# A nanobody against a DUF3221 domain

How does a protein grip a surface where oily side chains sit among charged ones? Hydrophobic groups favor burial, while a buried charge needs a partner to replace the water it loses. That is the problem posed by our target, a DUF3221 domain-containing protein from Chloroflexota.

The target: MALFLLLTTACGGGYTKDDVAGVKQVRGQIVGVVGRNIAEIELLTIRDDAGQEYIFTTEGFVEFTPSHLKEHQLFGQTVLVTYVERDGRLVAVEIGD

The starting nanobody: EVQLVESGGGQVETGGSLRLSCQASGSGFEKYIYAWFRQRPGKEREFVATIISKIDYITYGSSVKGRFTISRDNAKSTVYLQMNSLKPEDTAVYYCYALHLSGSSWGQGTQVTVSS

Predicted starting complex, target first:
Amino acid sequence: MALFLLLTTACGGGYTKDDVAGVKQVRGQIVGVVGRNIAEIELLTIRDDAGQEYIFTTEGFVEFTPSHLKEHQLFGQTVLVTYVERDGRLVAVEIGD
Amino acid sequence: EVQLVESGGGQVETGGSLRLSCQASGSGFEKYIYAWFRQRPGKEREFVATIISKIDYITYGSSVKGRFTISRDNAKSTVYLQMNSLKPEDTAVYYCYALHLSGSSWGQGTQVTVSS
């Protein structure tokens, strides 16, 4: 009798944001950056590879300064944004390369 | 990478309360988004609650909203789930989950059993 060993890797055997309700992620090219101050971003606009634009704000420092994001924009470097929706706005909580 | 260990599970009667703890070890506790999930007997794992302390963002699954409260204590590197007004339907293994762009981690789970 052959034992069929179904090695079901736990589904989502990698990083997935969709399992945490309300936490979303998008990658895109930087379209615009408006600084709130030297450290914090007031507005970040990105465009994904389907052409959809996203306008984020922040509620504190997200480890990228406005100047750092403008540098990424200049060199055409995409960013990965983790965000939530709050009060009709998109709030970025993490930004990464 | 963070490692997570849940505790505080056990047996309790309907209407009772339990407080679960999720102790994180490793570097970078404060950078993670934390969540609780549960797996009821014969069911798929389901979302219970999440906390993003950087922006004071908390959400709950509809079946637990108003009865459960998620919180964290950064000094103790611990996430909590206060479970009040427990029902037999809350019987499950409860899992802590930590999420960051650099990776994610699951705890091993703690059993909660609510008796009639």

Every structure and binding change here comes from computation on predicted interfaces, not from measurement. Numbering runs sequentially along each chain, without an antibody scheme. Each round mutates the baseline, our best design so far. Mutated residues are always the binder's, and the residues they touch are the target's.

## CDR2 and CDR3 at the target's strands

We begin with serine in place of Lys54, methionine in place of Leu99 and arginine in place of His100. Lys54 grazes Glu59, Glu63 and Val93, Leu99 rests on Lys17, and His100 packs and hydrogen-bonds with Glu94. The set is predicted to boost binding and becomes the baseline. Ser54 only brushes Glu59, Met99 packs on Val20, and Arg100 forms a salt bridge with Glu94. Charge pairing plausibly helps, though the mutations share the credit.

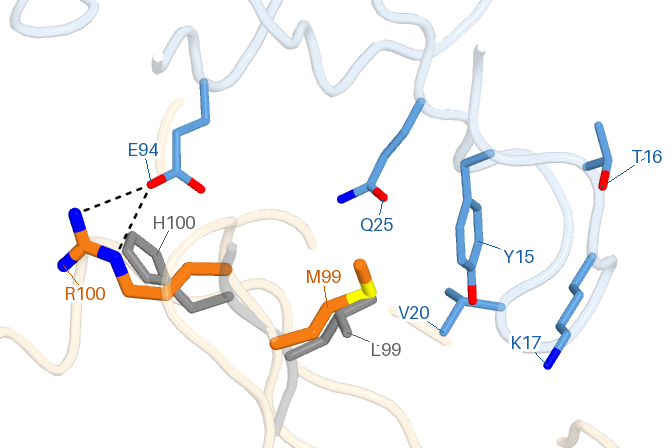
Met99 and Arg100 near the target's Lys17, Val20 and Glu94, with old side chains gray, new ones orange and target residues blue. Here and below, any dashes link polar atoms that lie close in one sampled model; some don't hold up in repeat predictions, and the text doesn't count them.

Round two puts aspartate in place of Tyr57, which lies against Val84. This is predicted to be very harmful. Asp57 scarcely reaches Arg86, and the valine contact is gone. A short carboxylate probably cannot replace a ring's broad packing surface.

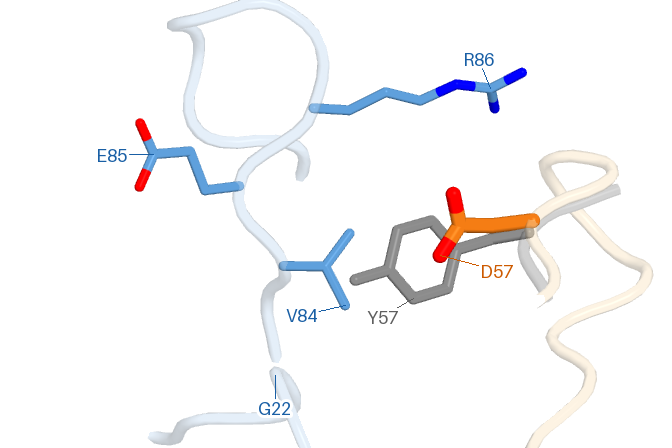
Aspartate in place of Tyr57, near the target's Val84 and Arg86.

Next come arginine in place of Lys31, glycine in place of Leu101 and glutamate in place of Ser104. Lys31 skims Glu63, and Ser104 has no steady partner. Leu101 packs on Leu80, Glu94 and Ile95, with a backbone hydrogen bond to Glu94. Predicted binding diminishes. Arg31 and Arg100 pair with Glu63, Glu104 meets Lys17, and Gly101 makes backbone bonds to Gln25 and Glu94. These gains may not repay the lost leucine packing.

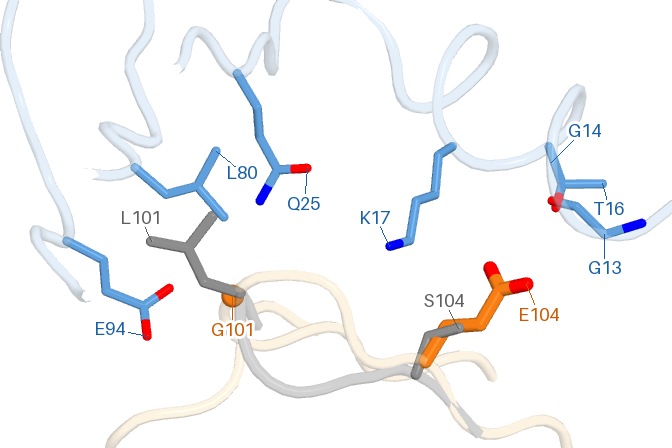
Gly101 and Glu104 near the target's Lys17, Leu80 and Glu94, with the old binder laid onto the new pose.

Now take proline in place of Ala35, leucine in place of Asp56 and leucine in place of Tyr57. The originals touch Val20, Arg86 (faintly) and Val84, respectively. The combination is predicted to be severely harmful, and no reliable pose emerges. Proline may disturb the binder's strand, but the ring is lost too.

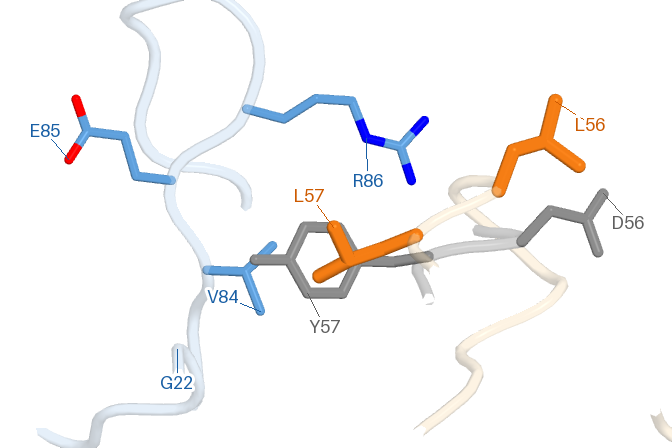
Leu56 and Leu57, overlaid on the earlier pose, near the target's Val84 and Arg86.

## CDR1 and its neighboring loops

Round five tests arginine in place of Lys31 alone, where the lysine just reaches Glu63. It is predicted to be harmless, with no real gain, so we keep lysine. Arg31 does form a salt bridge with Glu63, perhaps offset by the cost of shedding water. Round three's loss therefore probably involves its other mutations.

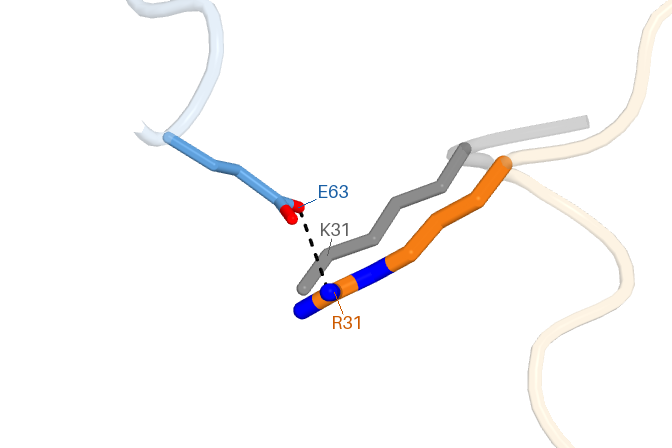
Arginine in place of Lys31, beside the target's Glu63.

Consider aspartate in place of Ile33, isoleucine in place of Thr59 and glutamine in place of Met99. Ile33 sits on Val23, Thr59 grazes Ala21, and Met99 contacts Val20. Binding is predicted to diminish sharply. The pose is uncertain, but polar groups facing valines are a plausible cause.

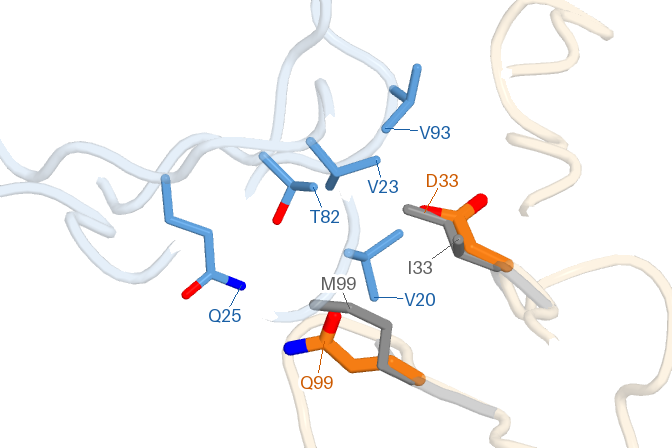
Asp33 and Gln99, overlaid on the earlier pose, near the target's Val20 and Val23.

Round seven brings lysine in place of Ser54, valine in place of Ile55 and glycine in place of Leu101. Ser54 brushes Glu59, Ile55 covers Val91 and Val93 while making a backbone bond to Arg86, and Leu101 occupies its patch around Leu80. Together they are predicted to be very harmful. Lys54 pairs with Glu63, and new packing appears on Tyr15 and Gln25. However, Val55 loses Val91 and Gly101 keeps only backbone bonds, so shrinking both hydrophobic side chains probably costs more.

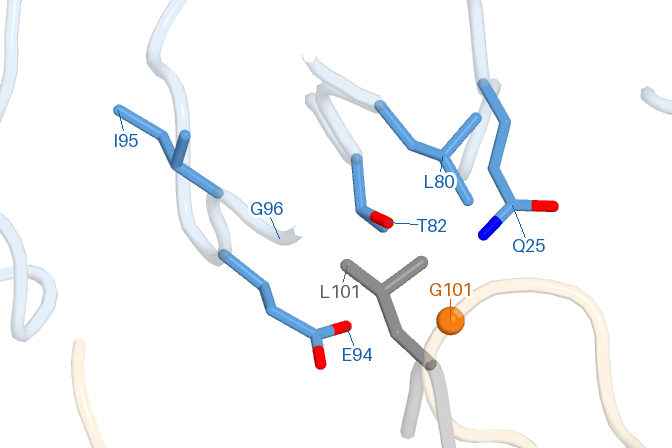
Glycine in place of Leu101, near the target's Gln25, Leu80 and Glu94.

## Around the target's glutamates

Here we have arginine in place of Glu30, lysine in place of Ser54 and histidine in place of Arg100. Glu30 has no lasting contact, Ser54 skims Glu59, and Arg100 pairs with Glu94. The result is predicted to be harmful. Arg30 finds no partner, Lys54 makes only glancing contacts, and His100 packs and hydrogen-bonds with Glu94. Losing the salt bridge is a likely contributor, consistent with round one.

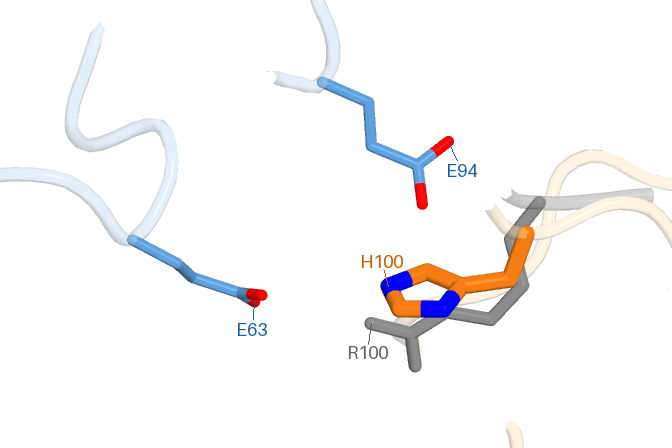
Histidine in place of Arg100, near the target's Glu63 and Glu94.

What about tyrosine in place of Ile55, methionine in place of Tyr97 and tryptophan in place of Leu101? The originals cover Val91 and Val93, Val20, and the Leu80 patch, respectively. They are predicted to diminish binding greatly, and the pose shifts. Tyr55 leaves Val91 and bonds to Glu59's backbone, Met97 hardly reaches Val20, and Trp101 trades Leu80 and Ile95 for Gly96 and Asp97. The new rings may be too bulky for the original fit.

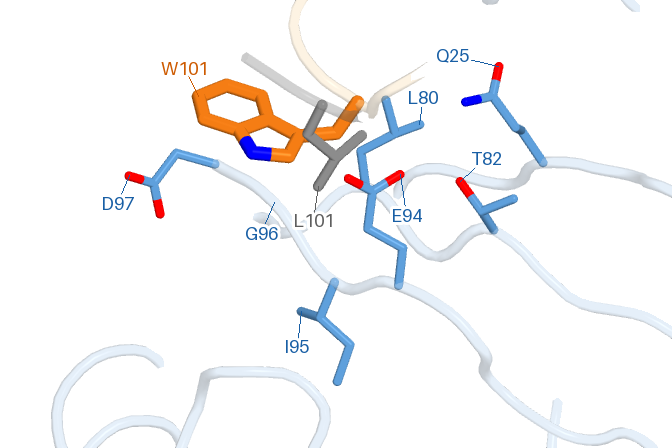
Tryptophan in place of Leu101, near the target's Leu80, Glu94 and Asp97.

Round ten isolates glutamate in place of Ser104, a residue with no steady target contact. Harm is predicted. Glu104 has no steady partner either, so contacts don't explain it, though repulsion from an acidic target is conceivable. We therefore cannot blame round three on glycine alone.

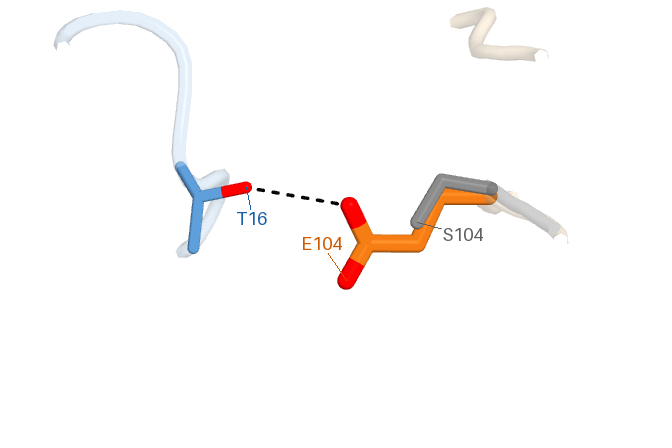
Glutamate in place of Ser104, near the target's Thr16.

## The Leu80 patch and the Val20 loop

Next are valine in place of Ala35, phenylalanine in place of Arg100 and glutamine in place of Leu101. The old residues supply Val20 packing, the Glu94 salt bridge and Leu80 packing. This is predicted to be highly harmful, leaving no dependable pose. Removing a charge pair and its hydrophobic neighbor together may unseat CDR3.

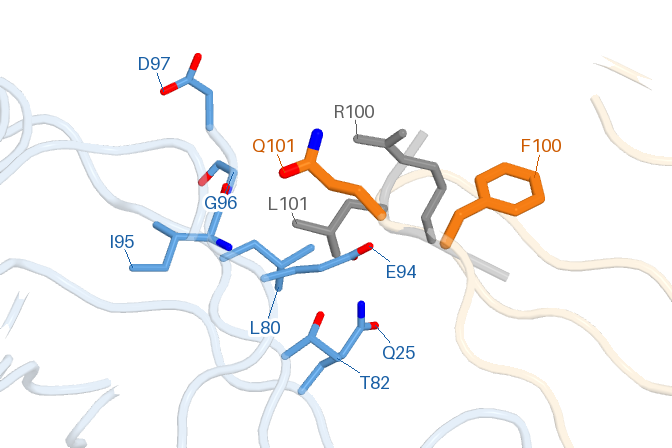
Phe100 and Gln101 near the target's Leu80, Glu94 and Ile95.

Round twelve uses leucine in place of Ile55, valine in place of Tyr57 and serine in place of Leu101. These positions cover Val91 and Val93, Val84, and the Leu80 patch. Predicted binding diminishes steeply, and the model cannot settle on a pose. Reshaping contacts in both CDR2 and CDR3 probably leaves too little to position the nanobody.

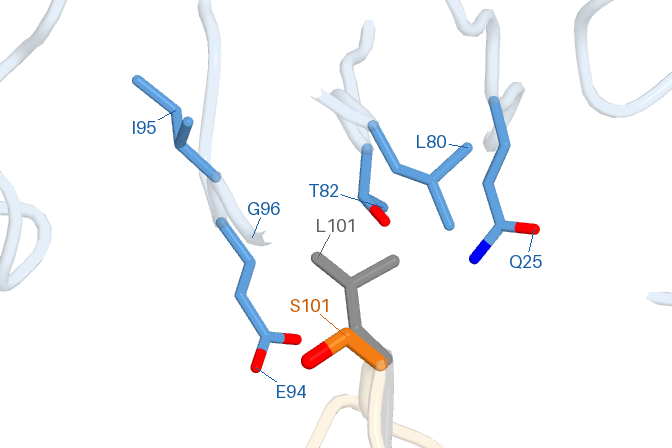
Ser101, overlaid on the earlier pose, near the target's Leu80 and Ile95.

Now try phenylalanine in place of Ala35, methionine in place of Thr59 and asparagine in place of Leu101. Ala35 touches Val20, Thr59 grazes Ala21, and Leu101 lies on Leu80, Glu94 and Ile95. The set is predicted to be harmful. Asn101 hydrogen-bonds to Gln25, Thr82 and Leu80's backbone but loses Ile95, while Met59 makes only light contact. Phe35 spreads over Val20, Ala21 and Val23, yet the binder's Phe47 and Thr50 lose Val20, suggesting that the ring crowds them out.

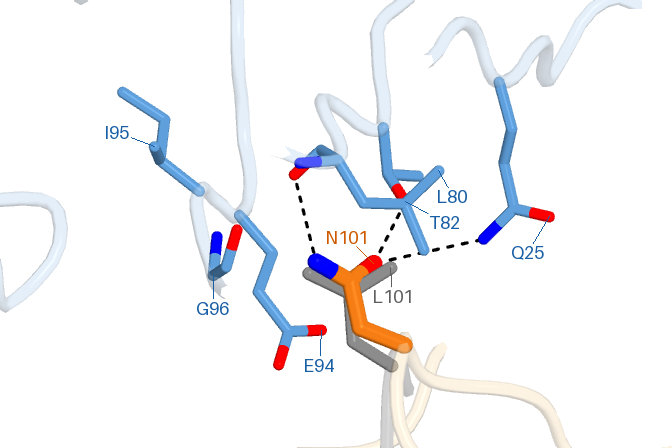
Asparagine in place of Leu101, near the target's Gln25, Leu80 and Thr82.

Then come histidine in place of Ile33, alanine in place of Ser54 and tyrosine in place of Leu101. The originals meet Val23, Glu59 (lightly) and the Leu80 patch. Binding is predicted to diminish drastically, with no trustworthy pose. Rigid, partly polar rings may fit poorly where branched aliphatic groups sat.

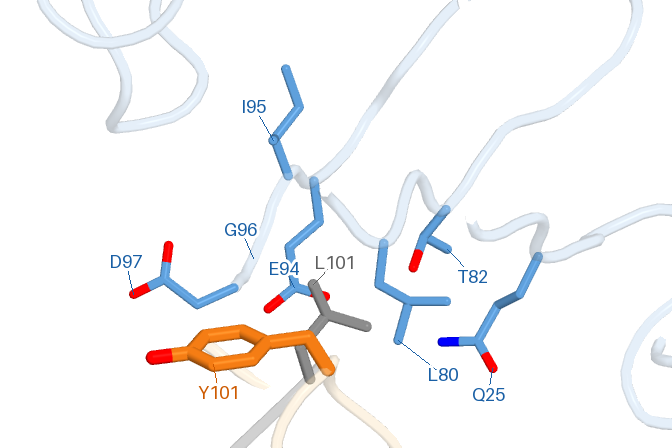
Tyrosine in place of Leu101, near the target's Leu80, Glu94 and Ile95.

Round fifteen has tyrosine in place of Ile33, tryptophan in place of Tyr97 and lysine in place of Arg100, positions that engage Val23, Val20 and Glu94. It is predicted to be very harmful, and the pose is unresolved. Lysine preserves the charge, so crowding by the larger rings is a reasonable suspect, though unproven.

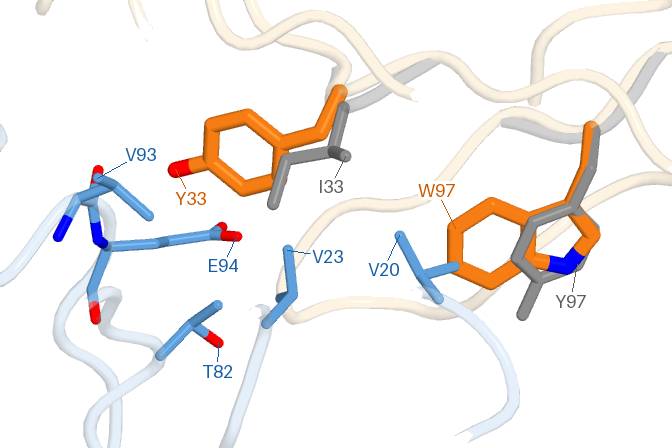
Tyr33 and Trp97, overlaid on the earlier pose, near the target's Val20 and Val23.

## CDR2 and its surroundings

We turn to threonine in place of Ile58, which has no steady contact with the target. This is predicted to be harmless but no improvement, and isoleucine stays. Thr58 also lacks a partner, which probably explains the indifference.

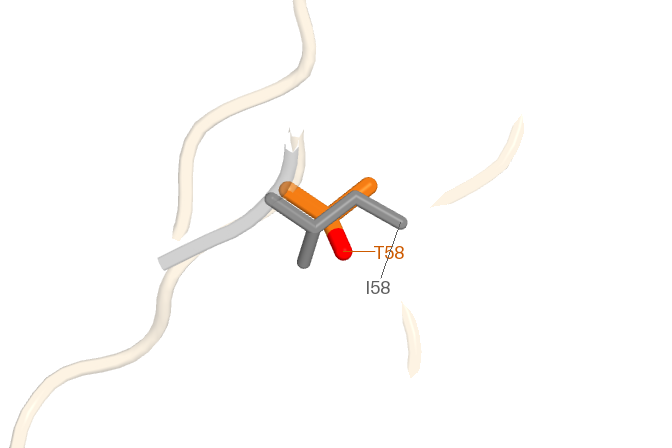
Threonine in place of Ile58, with no target residue close enough to draw.

Round seventeen puts proline in place of Ser53, likewise without a steady partner. The mutation is predicted to be helpful and joins the baseline. Pro53 makes no lasting contact, so the gain has no direct explanation. Proline restricts the backbone and may hold CDR2 in a suitable shape.

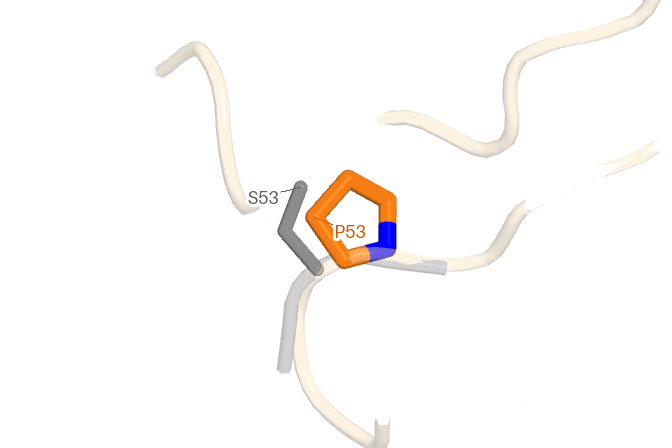
Proline in place of Ser53, with no target residue close enough to draw.

On this baseline we try serine in place of Thr50, tryptophan in place of Thr59 and alanine in place of Ser104. Thr50 packs on Val20, Thr59 now hydrogen-bonds to Ala21's backbone, and Ser104 remains free. These are predicted to diminish binding. Ser50 only skims Val20 and Ala21, Trp59 packs on Ala21 without the bond, and Ala104 stays unengaged. The lost methyl group and hydrogen bond may both matter.

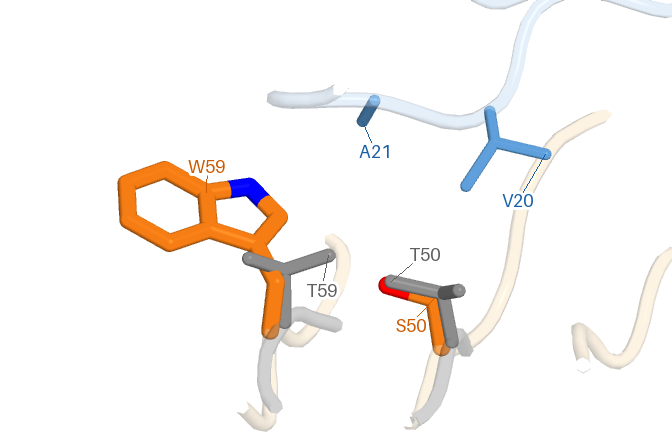
Ser50 and Trp59 beside the target's Val20 and Ala21.

Round nineteen combines alanine in place of Ile33, histidine in place of Tyr57 and asparagine in place of Leu101. The originals cover Val23, Val84 and Arg86, and the Leu80 patch. Severe harm is predicted, and no credible pose remains, probably because every CDR gives up hydrophobic surface.

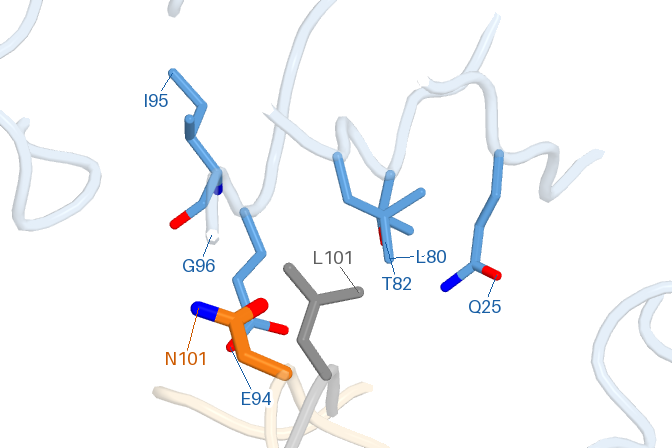
Asn101, overlaid on the earlier pose, near the target's Leu80 and Ile95.

## What this target wants

The best design comes from round seventeen. It carries Pro53, Ser54, Met99 and Arg100, and is predicted to bind far better than the start, with a confidently modelled interface.

Its sequence: EVQLVESGGGQVETGGSLRLSCQASGSGFEKYIYAWFRQRPGKEREFVATIIPSIDYITYGSSVKGRFTISRDNAKSTVYLQMNSLKPEDTAVYYCYAMRLSGSSWGQGTQVTVSS

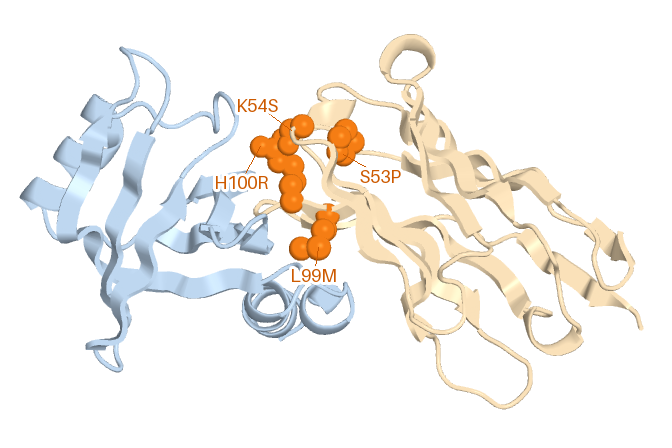
The final complex, target pale blue and binder pale orange, with side chains that differ from the start as orange spheres.

The predictions favor close hydrophobic packing around the target's loop from Val20 to Val23, supplied by the binder's Ile33, a small Ala35, Phe37, Phe47, Thr50 and Tyr97. Thr59 adds a hydrogen bond to that loop's backbone.

On the target's strands, they favor the binder's Tyr57 ring over Val84 and Arg86, Ile52 and Ile55 against Val93, and Leu101 against Leu80 and Ile95. Backbone bonds to the target's Arg86 and Glu94 accompany this packing. Positive side chains suit the nearby acids: the binder's Arg100 pairs with Glu63 and Glu94, and Lys31 with Glu63. Proline is favored at binder position 53, apparently indirectly.

The clearest things to avoid are aspartate at binder position 57 and glutamate at 104, each tested alone. Every variant replacing the binder's Ile33, Ile55 or Leu101 also fares worse, though always with other mutations present. Across these predictions, added salt bridges and hydrogen bonds do not rescue designs that give up well-fitted hydrophobic packing.